Q: What is the starting design, and how does it sit on its target?

A: It is an antibody Fv against a DNA-binding protein from Lactobacillaceae, possibly a single domain of it. All structures and binding effects here are model predictions, with no assay behind them.

Target: MAFDPNGSRMFNIQGLMEEMQTSREKVESLVSMPGCPEFYYPNQKRPVYPESEMLAFIKAKTTYKRPM

Starting design: VH: QVQLQQPGAELVRPGASVKLSCKASGYTFDYSFINWFKQRPDQGLEWIGRIFIVFGFTHYNQKFKDKAILTVDRSSSTAYMQLSSLTSEDSAVYYCTRREVFSPSGAALDYWGQGTSVTVSS VL: DVVMTQTPLSLPVSLGDQASISCRSSQTLDDDNGNYLLHWYLQKPGQSPKLLIYKVSNRASGVPDRFSGSGSGTDFTLKISRVEAEDLGVYFCSQNLYSTYTFGGGTKLEIK

The predicted pose of the binder on its target:
């Protein structure tokens, strides 16, 4: 697990599975949704997912709306 | 401040069901997990299962899969555990605990309710 | 299931003594990221458990520095450098490898 200079953690899929305590399938479904933040280190094929941006993304996709 | 409020006691008859509540306050309920534990004086702590609130994802200890059902009411910030087909073996203190997703402590359980004492008597 | 074994079951001390509690797991608790998923909790009489130490050696918020944890693999230790009255109760180790939780049987820290 790596951290950026601002202290935000960077997760790979395994890291997200551990943080969300769920299956790889459910994590992969989440990160495949439109707008998921992805970061690629130079010369890396697989993205990592910044903690703060992932939390904001989850909130944006799951915001509870009060019933009318 | 973080608080998980549980009723203190429940007295129930064998064969009945009971639904235990865990009302959360002082943090954002949706982006957290509620885990449930059973504690008997001679058996220590047993993990029953958890629910990831915002997604409703449940995971159960296989031992409790036919005993416990975890649900949540997001609008009232309340998690529930229903225990069915009660026997004397279900007499215990039941705790709810929380952890937030993306916590520095990871999956460690940083806040616990005060527990509900369930007594199953004939 | 990962079995957690604590020793001793009862640890009588005088106030000011050092205390040491052992926790052993039936399998290694390392994740693939260099962490050991081993945590310590204190349950004071009449109270619910409270987190003391997470991931072997990290003190939870508000936990005094007289509490320290160490270990790796399957063998872990909690130390209290100078026992105070508020430290009395039952200590549990716990693991959450594979997204499940098991606890040790507990160690009761009590006055001689």

Numbering is sequential along each chain; HC and LC mark the antibody's heavy and light chains. HC Phe102 lies against target Phe11, Leu16, Glu19, Glu51, Leu55 and Ile58. HC Tyr31, Val54 and Phe55 gather around target Thr62, while HC Arg50, HC Arg99 and LC Tyr101 hydrogen-bond to target Gln21. Each step is compared with the reference, the best design so far.

Q: Does binding survive LC Ser99Met intact?

A: Yes, and it is predicted to improve. In CDR-L3, serine only grazes target Gln21, whereas methionine rests against Gln21 and Thr22. Its longer, flexible side chain probably fills space beside this target loop. The variant becomes the reference.

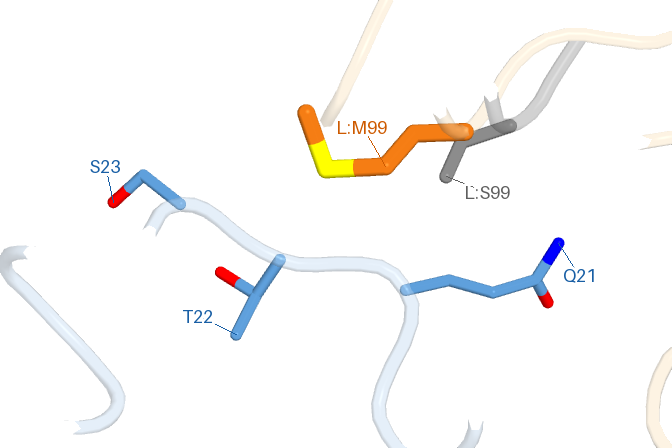
LC Ser99Met beside target Gln21, Thr22 and Ser23, with the old side chain gray, the new one orange and the target blue. These views use one predicted model apiece and draw its polar contacts as dashes; the text counts only contacts that most of the models share.

Q: How would you characterise the impact of HC Arg50Ala on the bound state?

A: Its computed stability is essentially unaltered. This CDR-H2 position loses its packing and backbone hydrogen bond with target Gln21. HC His59 now meets Gln21 and HC Phe55 meets target Leu30, which may compensate. Arginine stays.

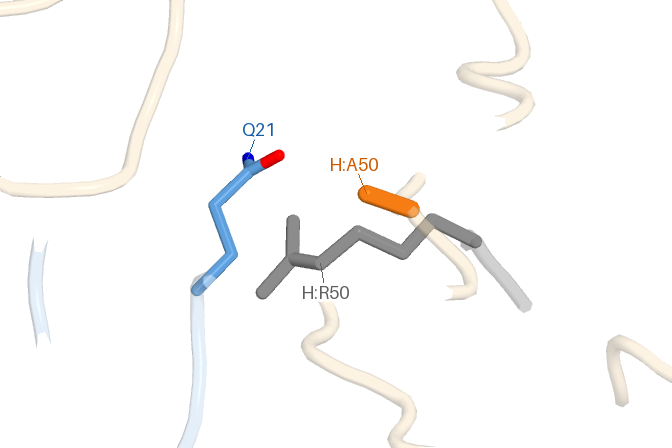
HC Arg50Ala beside target Gln21.

Q: Does the HC Phe57Trp variant bind more tightly or more loosely?

A: More tightly than the reference, the model predicts. Phenylalanine at this CDR-H2 site touches target Lys26; tryptophan also reaches Met20 and Thr22, and HC Phe55 gains contact with target Leu30. The broader ring plausibly buries more nonpolar surface. This is the new reference.

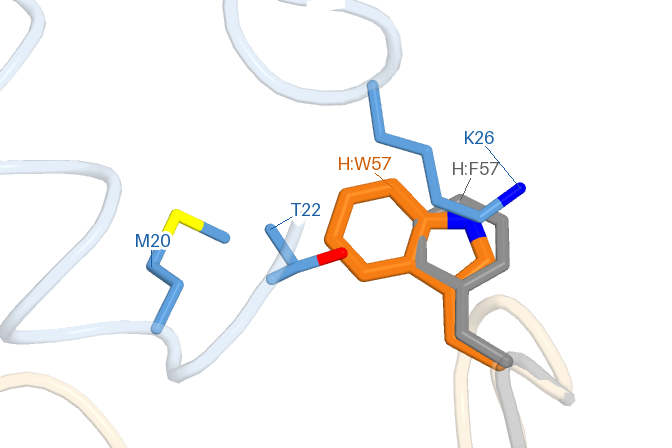
HC Phe57Trp with target Met20, Thr22 and Lys26.

Q: Does HC Val54Ala/Phe102Leu hurt binding?

A: Yes, it hurts predicted binding. Alanine in CDR-H2 still touches target Thr62. Leucine in CDR-H3, however, loses the ring's contacts with target Leu16, Met20, Glu51 and Ile58, and the backbone hydrogen bond to Glu19. An underfilled hydrophobic patch is the likely cause, though the mutations are not separated. Neither is kept.

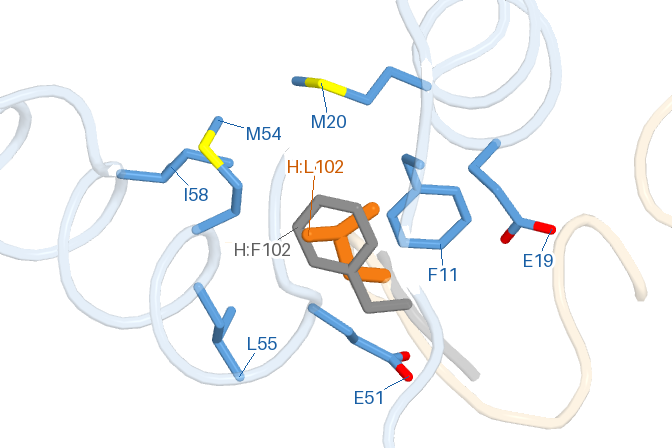
HC Phe102Leu among target Phe11, Glu19, Met20, Glu51, Met54, Leu55 and Ile58.

Q: Is HC Val101Ile/Ser103Arg expected to increase affinity?

A: No; no real change is expected. In CDR-H3, isoleucine settles against target Leu55, which valine only brushes, but HC Phe102 loses target Met20. Arginine keeps serine's hydrogen bond to target Arg9, made through the binder's backbone, and adds no contact. The reference stands.

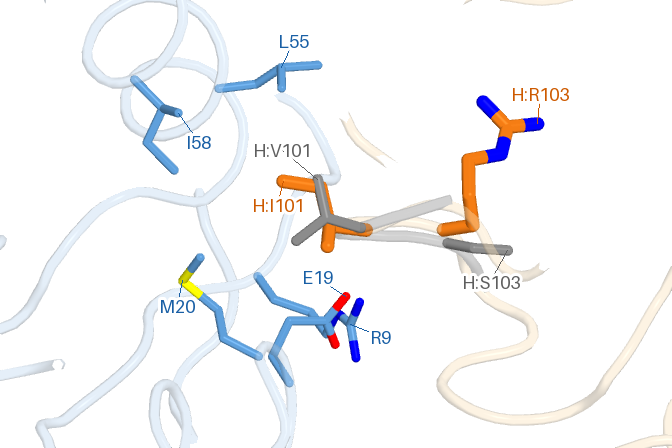
HC Val101Ile/Ser103Arg near target Arg9, Glu19, Met20, Leu55 and Ile58.

Q: Is LC Tyr98Ile a gain-of-affinity mutation?

A: No, modelled affinity is about the same. Neither side chain at this CDR-L3 position makes lasting contact with the target, so there is probably little to gain or lose. Tyrosine remains.

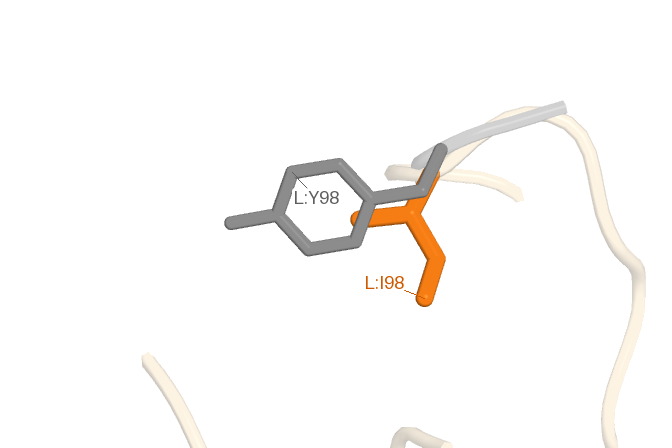
LC Tyr98Ile, with no target residue near enough to draw.

Q: Does binding survive HC Ala107Leu intact?

A: Yes, it is predicted to hold about level. Leucine in CDR-H3 keeps alanine's contact with target Gln21 and adds Glu19. Nonpolar bulk against these polar residues apparently earns little, and it is not carried forward.

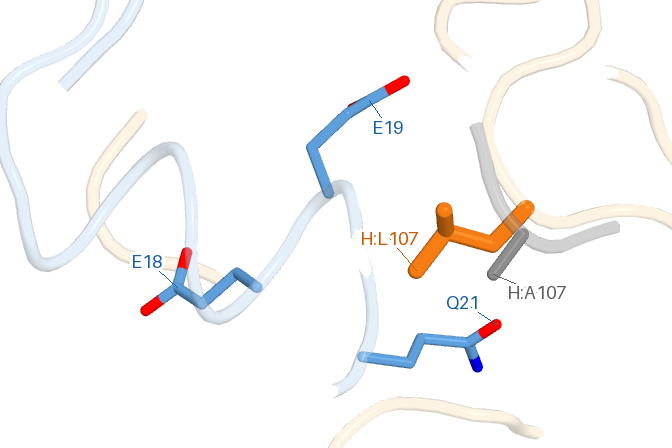
HC Ala107Leu near target Glu18, Glu19 and Gln21.

Q: What does LC Asp32Tyr/Asn96Gln do to the bound state?

A: The modelled bound state is about as stable as before. In CDR-L1, aspartate touches target Gln14 and sits near the like-charged Glu18. Tyrosine removes that pairing, lies against Gly15 and Glu18, and bonds to Glu18 through its own backbone. Position 96 in CDR-L3 only skims target Gln21 either way. The contacts look better, so they do not explain the flat result. Neither mutation is adopted.

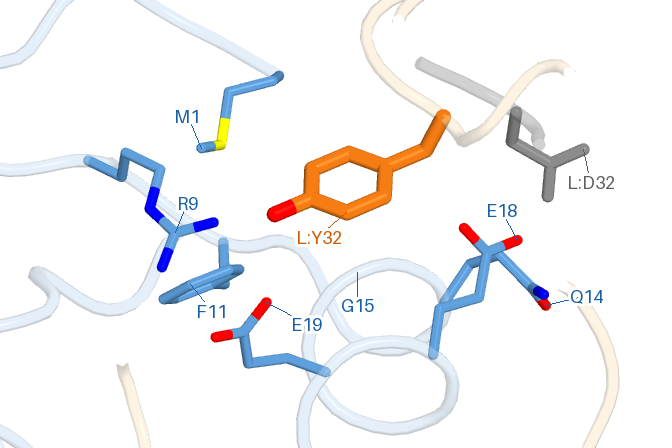
LC Asp32Tyr with nearby target residues, including Gln14, Gly15 and Glu18.

Q: Does the HC Arg50Ser/LC Tyr101Glu variant bind more tightly or more loosely?

A: More loosely, by prediction. Both new residues hydrogen-bond to target Gln21, but the packing that arginine and the CDR-L3 tyrosine gave it disappears, and the binder shifts on the target. Since alanine is tolerated at HC position 50, suspicion falls on the lost tyrosine or the combination. The reference is retained.

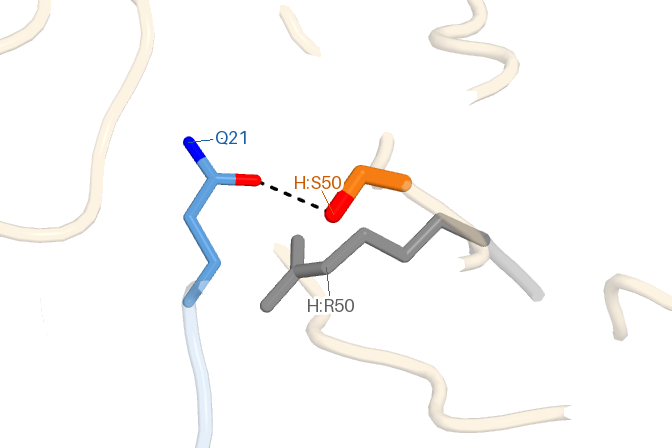
HC Arg50Ser next to target Gln21.

Q: Does HC Tyr31Trp hurt binding?

A: Yes, the predicted loss is large. Tyrosine in CDR-H1 lies along target Ile58 and Lys59 and hydrogen-bonds to Thr62. Tryptophan touches all of them but loses the bond, and HC Phe102 loses target Met20. This helical site seems to need the hydroxyl, or to suit the larger ring poorly. Tyrosine stays.

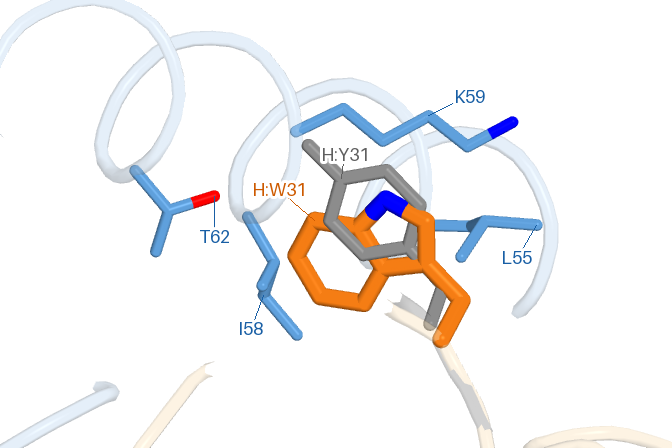
HC Tyr31Trp against target Leu55, Ile58, Lys59 and Thr62.

Q: Is HC Val101Leu/LC Asp32Ser expected to increase affinity?

A: Yes, an increase is expected. Leucine makes firm contact with target Met20, which valine only grazes, although HC Phe102 gives up Met20 and Ile58. Serine replaces repulsion from target Glu18 with side-chain and backbone hydrogen bonds. Removing the charge brings no gain in the earlier tyrosine variant, so serine's side-chain bond or leucine's fit may matter, but neither is isolated. Both enter the reference.

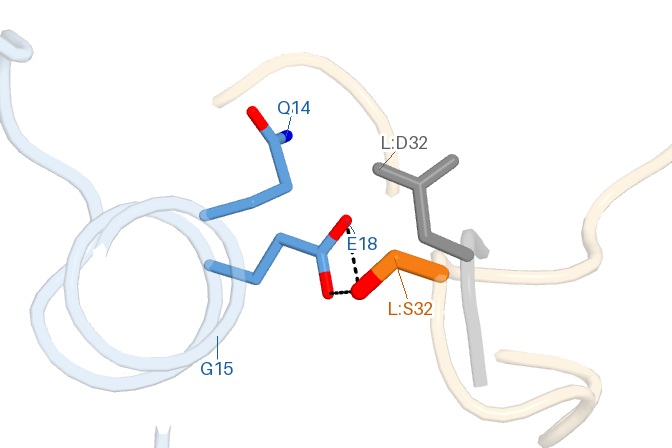
LC Asp32Ser with target Gln14, Gly15 and Glu18.

Q: Does LC Leu97Gly gain affinity?

A: No, computed affinity is essentially unchanged. This CDR-L3 position has no persistent target contact before or after, and HC His59 parting from target Thr22 seems to cost little. Leucine remains.

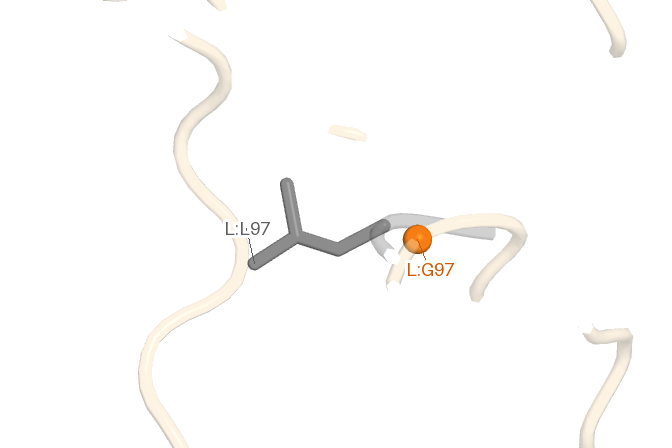
LC Leu97Gly, with no target residue within drawing range.

Q: Does binding survive LC Asn96Ser intact?

A: Yes, intact in the prediction, though no better. Serine, like asparagine, hardly reaches target Gln21. HC Phe102 gains a backbone hydrogen bond to target Arg9 while HC Ala107 loses Gln21, perhaps an even trade. The reference stands.

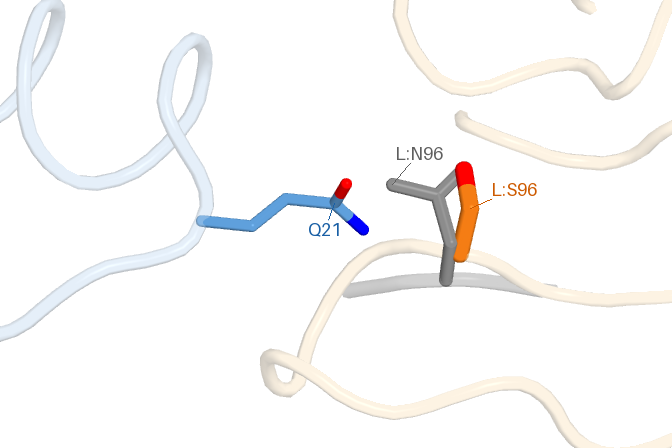
LC Asn96Ser near target Gln21.

Q: How does HC Val54Tyr affect the bound state?

A: It is predicted to be destabilised. Tyrosine keeps valine's contact with target Thr62 and adds a hydrogen bond to its backbone. Yet HC Phe55 loses Thr62 and HC Phe102 loses target Leu16, suggesting that the bulk unsettles existing packing. Valine is kept.

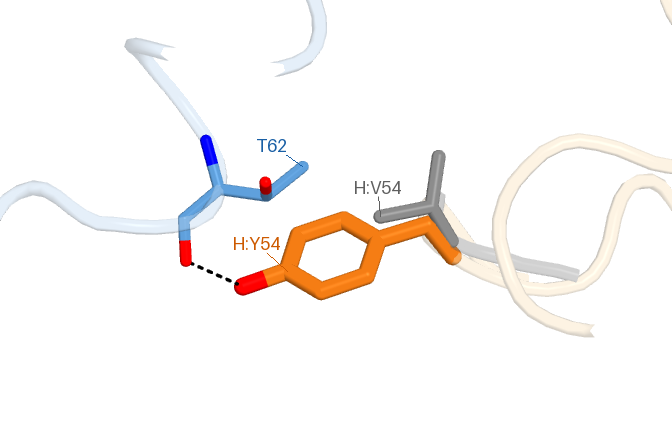
HC Val54Tyr beside target Thr62.

Q: Does the HC Phe102Thr variant bind more tightly or more loosely?

A: More loosely, according to the model. Threonine keeps target Glu51 and Leu55 but loses Phe11, Leu16, Met54 and Glu19, including the backbone hydrogen bond. As with leucine, a smaller side chain appears unable to cover this patch. Phenylalanine stays.

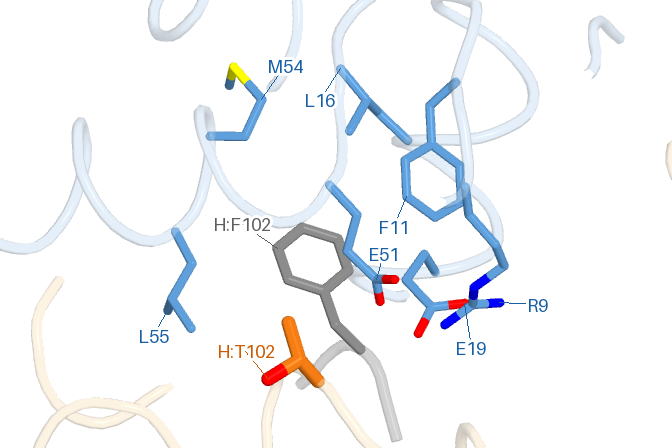
HC Phe102Thr among target Arg9, Phe11, Leu16, Glu19, Glu51, Met54 and Leu55.

Q: Which design is best overall?

A: The one carrying HC Phe57Trp/Val101Leu and LC Asp32Ser/Ser99Met. It is predicted to bind far better than the start, with a confidently modelled interface.

Final design: VH: QVQLQQPGAELVRPGASVKLSCKASGYTFDYSFINWFKQRPDQGLEWIGRIFIVFGWTHYNQKFKDKAILTVDRSSSTAYMQLSSLTSEDSAVYYCTRRELFSPSGAALDYWGQGTSVTVSS VL: DVVMTQTPLSLPVSLGDQASISCRSSQTLDDSNGNYLLHWYLQKPGQSPKLLIYKVSNRASGVPDRFSGSGSGTDFTLKISRVEAEDLGVYFCSQNLYMTYTFGGGTKLEIK

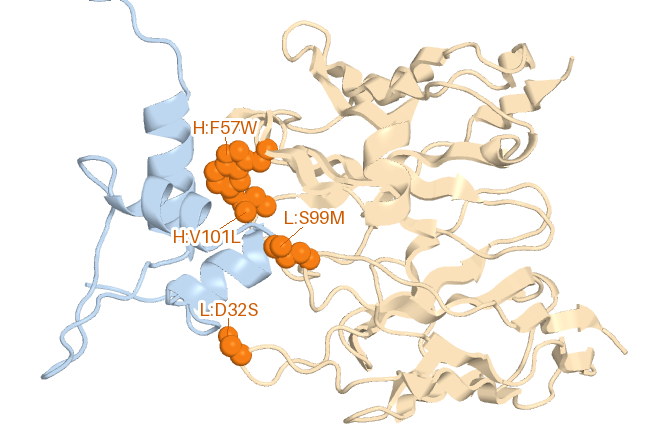
The final complex, with the target pale blue, the binder pale orange and the mutated side chains as orange spheres.

Q: What does this target want from a binder?

A: The predictions favor a large aromatic at HC 102 against the patch around target Phe11, Leu16 and Leu55, tyrosine at HC 31 bonding to Thr62, and compact valine at HC 54. Around target Met20 to Lys26 they favor generous packing from HC Trp57 and LC Met99. HC Leu101 on target Met20 and small, polar LC Ser32 at target Glu18 are supported as a pair. LC Tyr101 at target Gln21 looks worth preserving, as does the untested salt bridge from HC Arg99 to target Glu19.

They disfavor shrinking HC Phe102, enlarging HC Tyr31 or Val54, and stripping the packing around target Gln21. The changes tried at LC 96 to 98, which have little or no target contact, offer no predicted gain.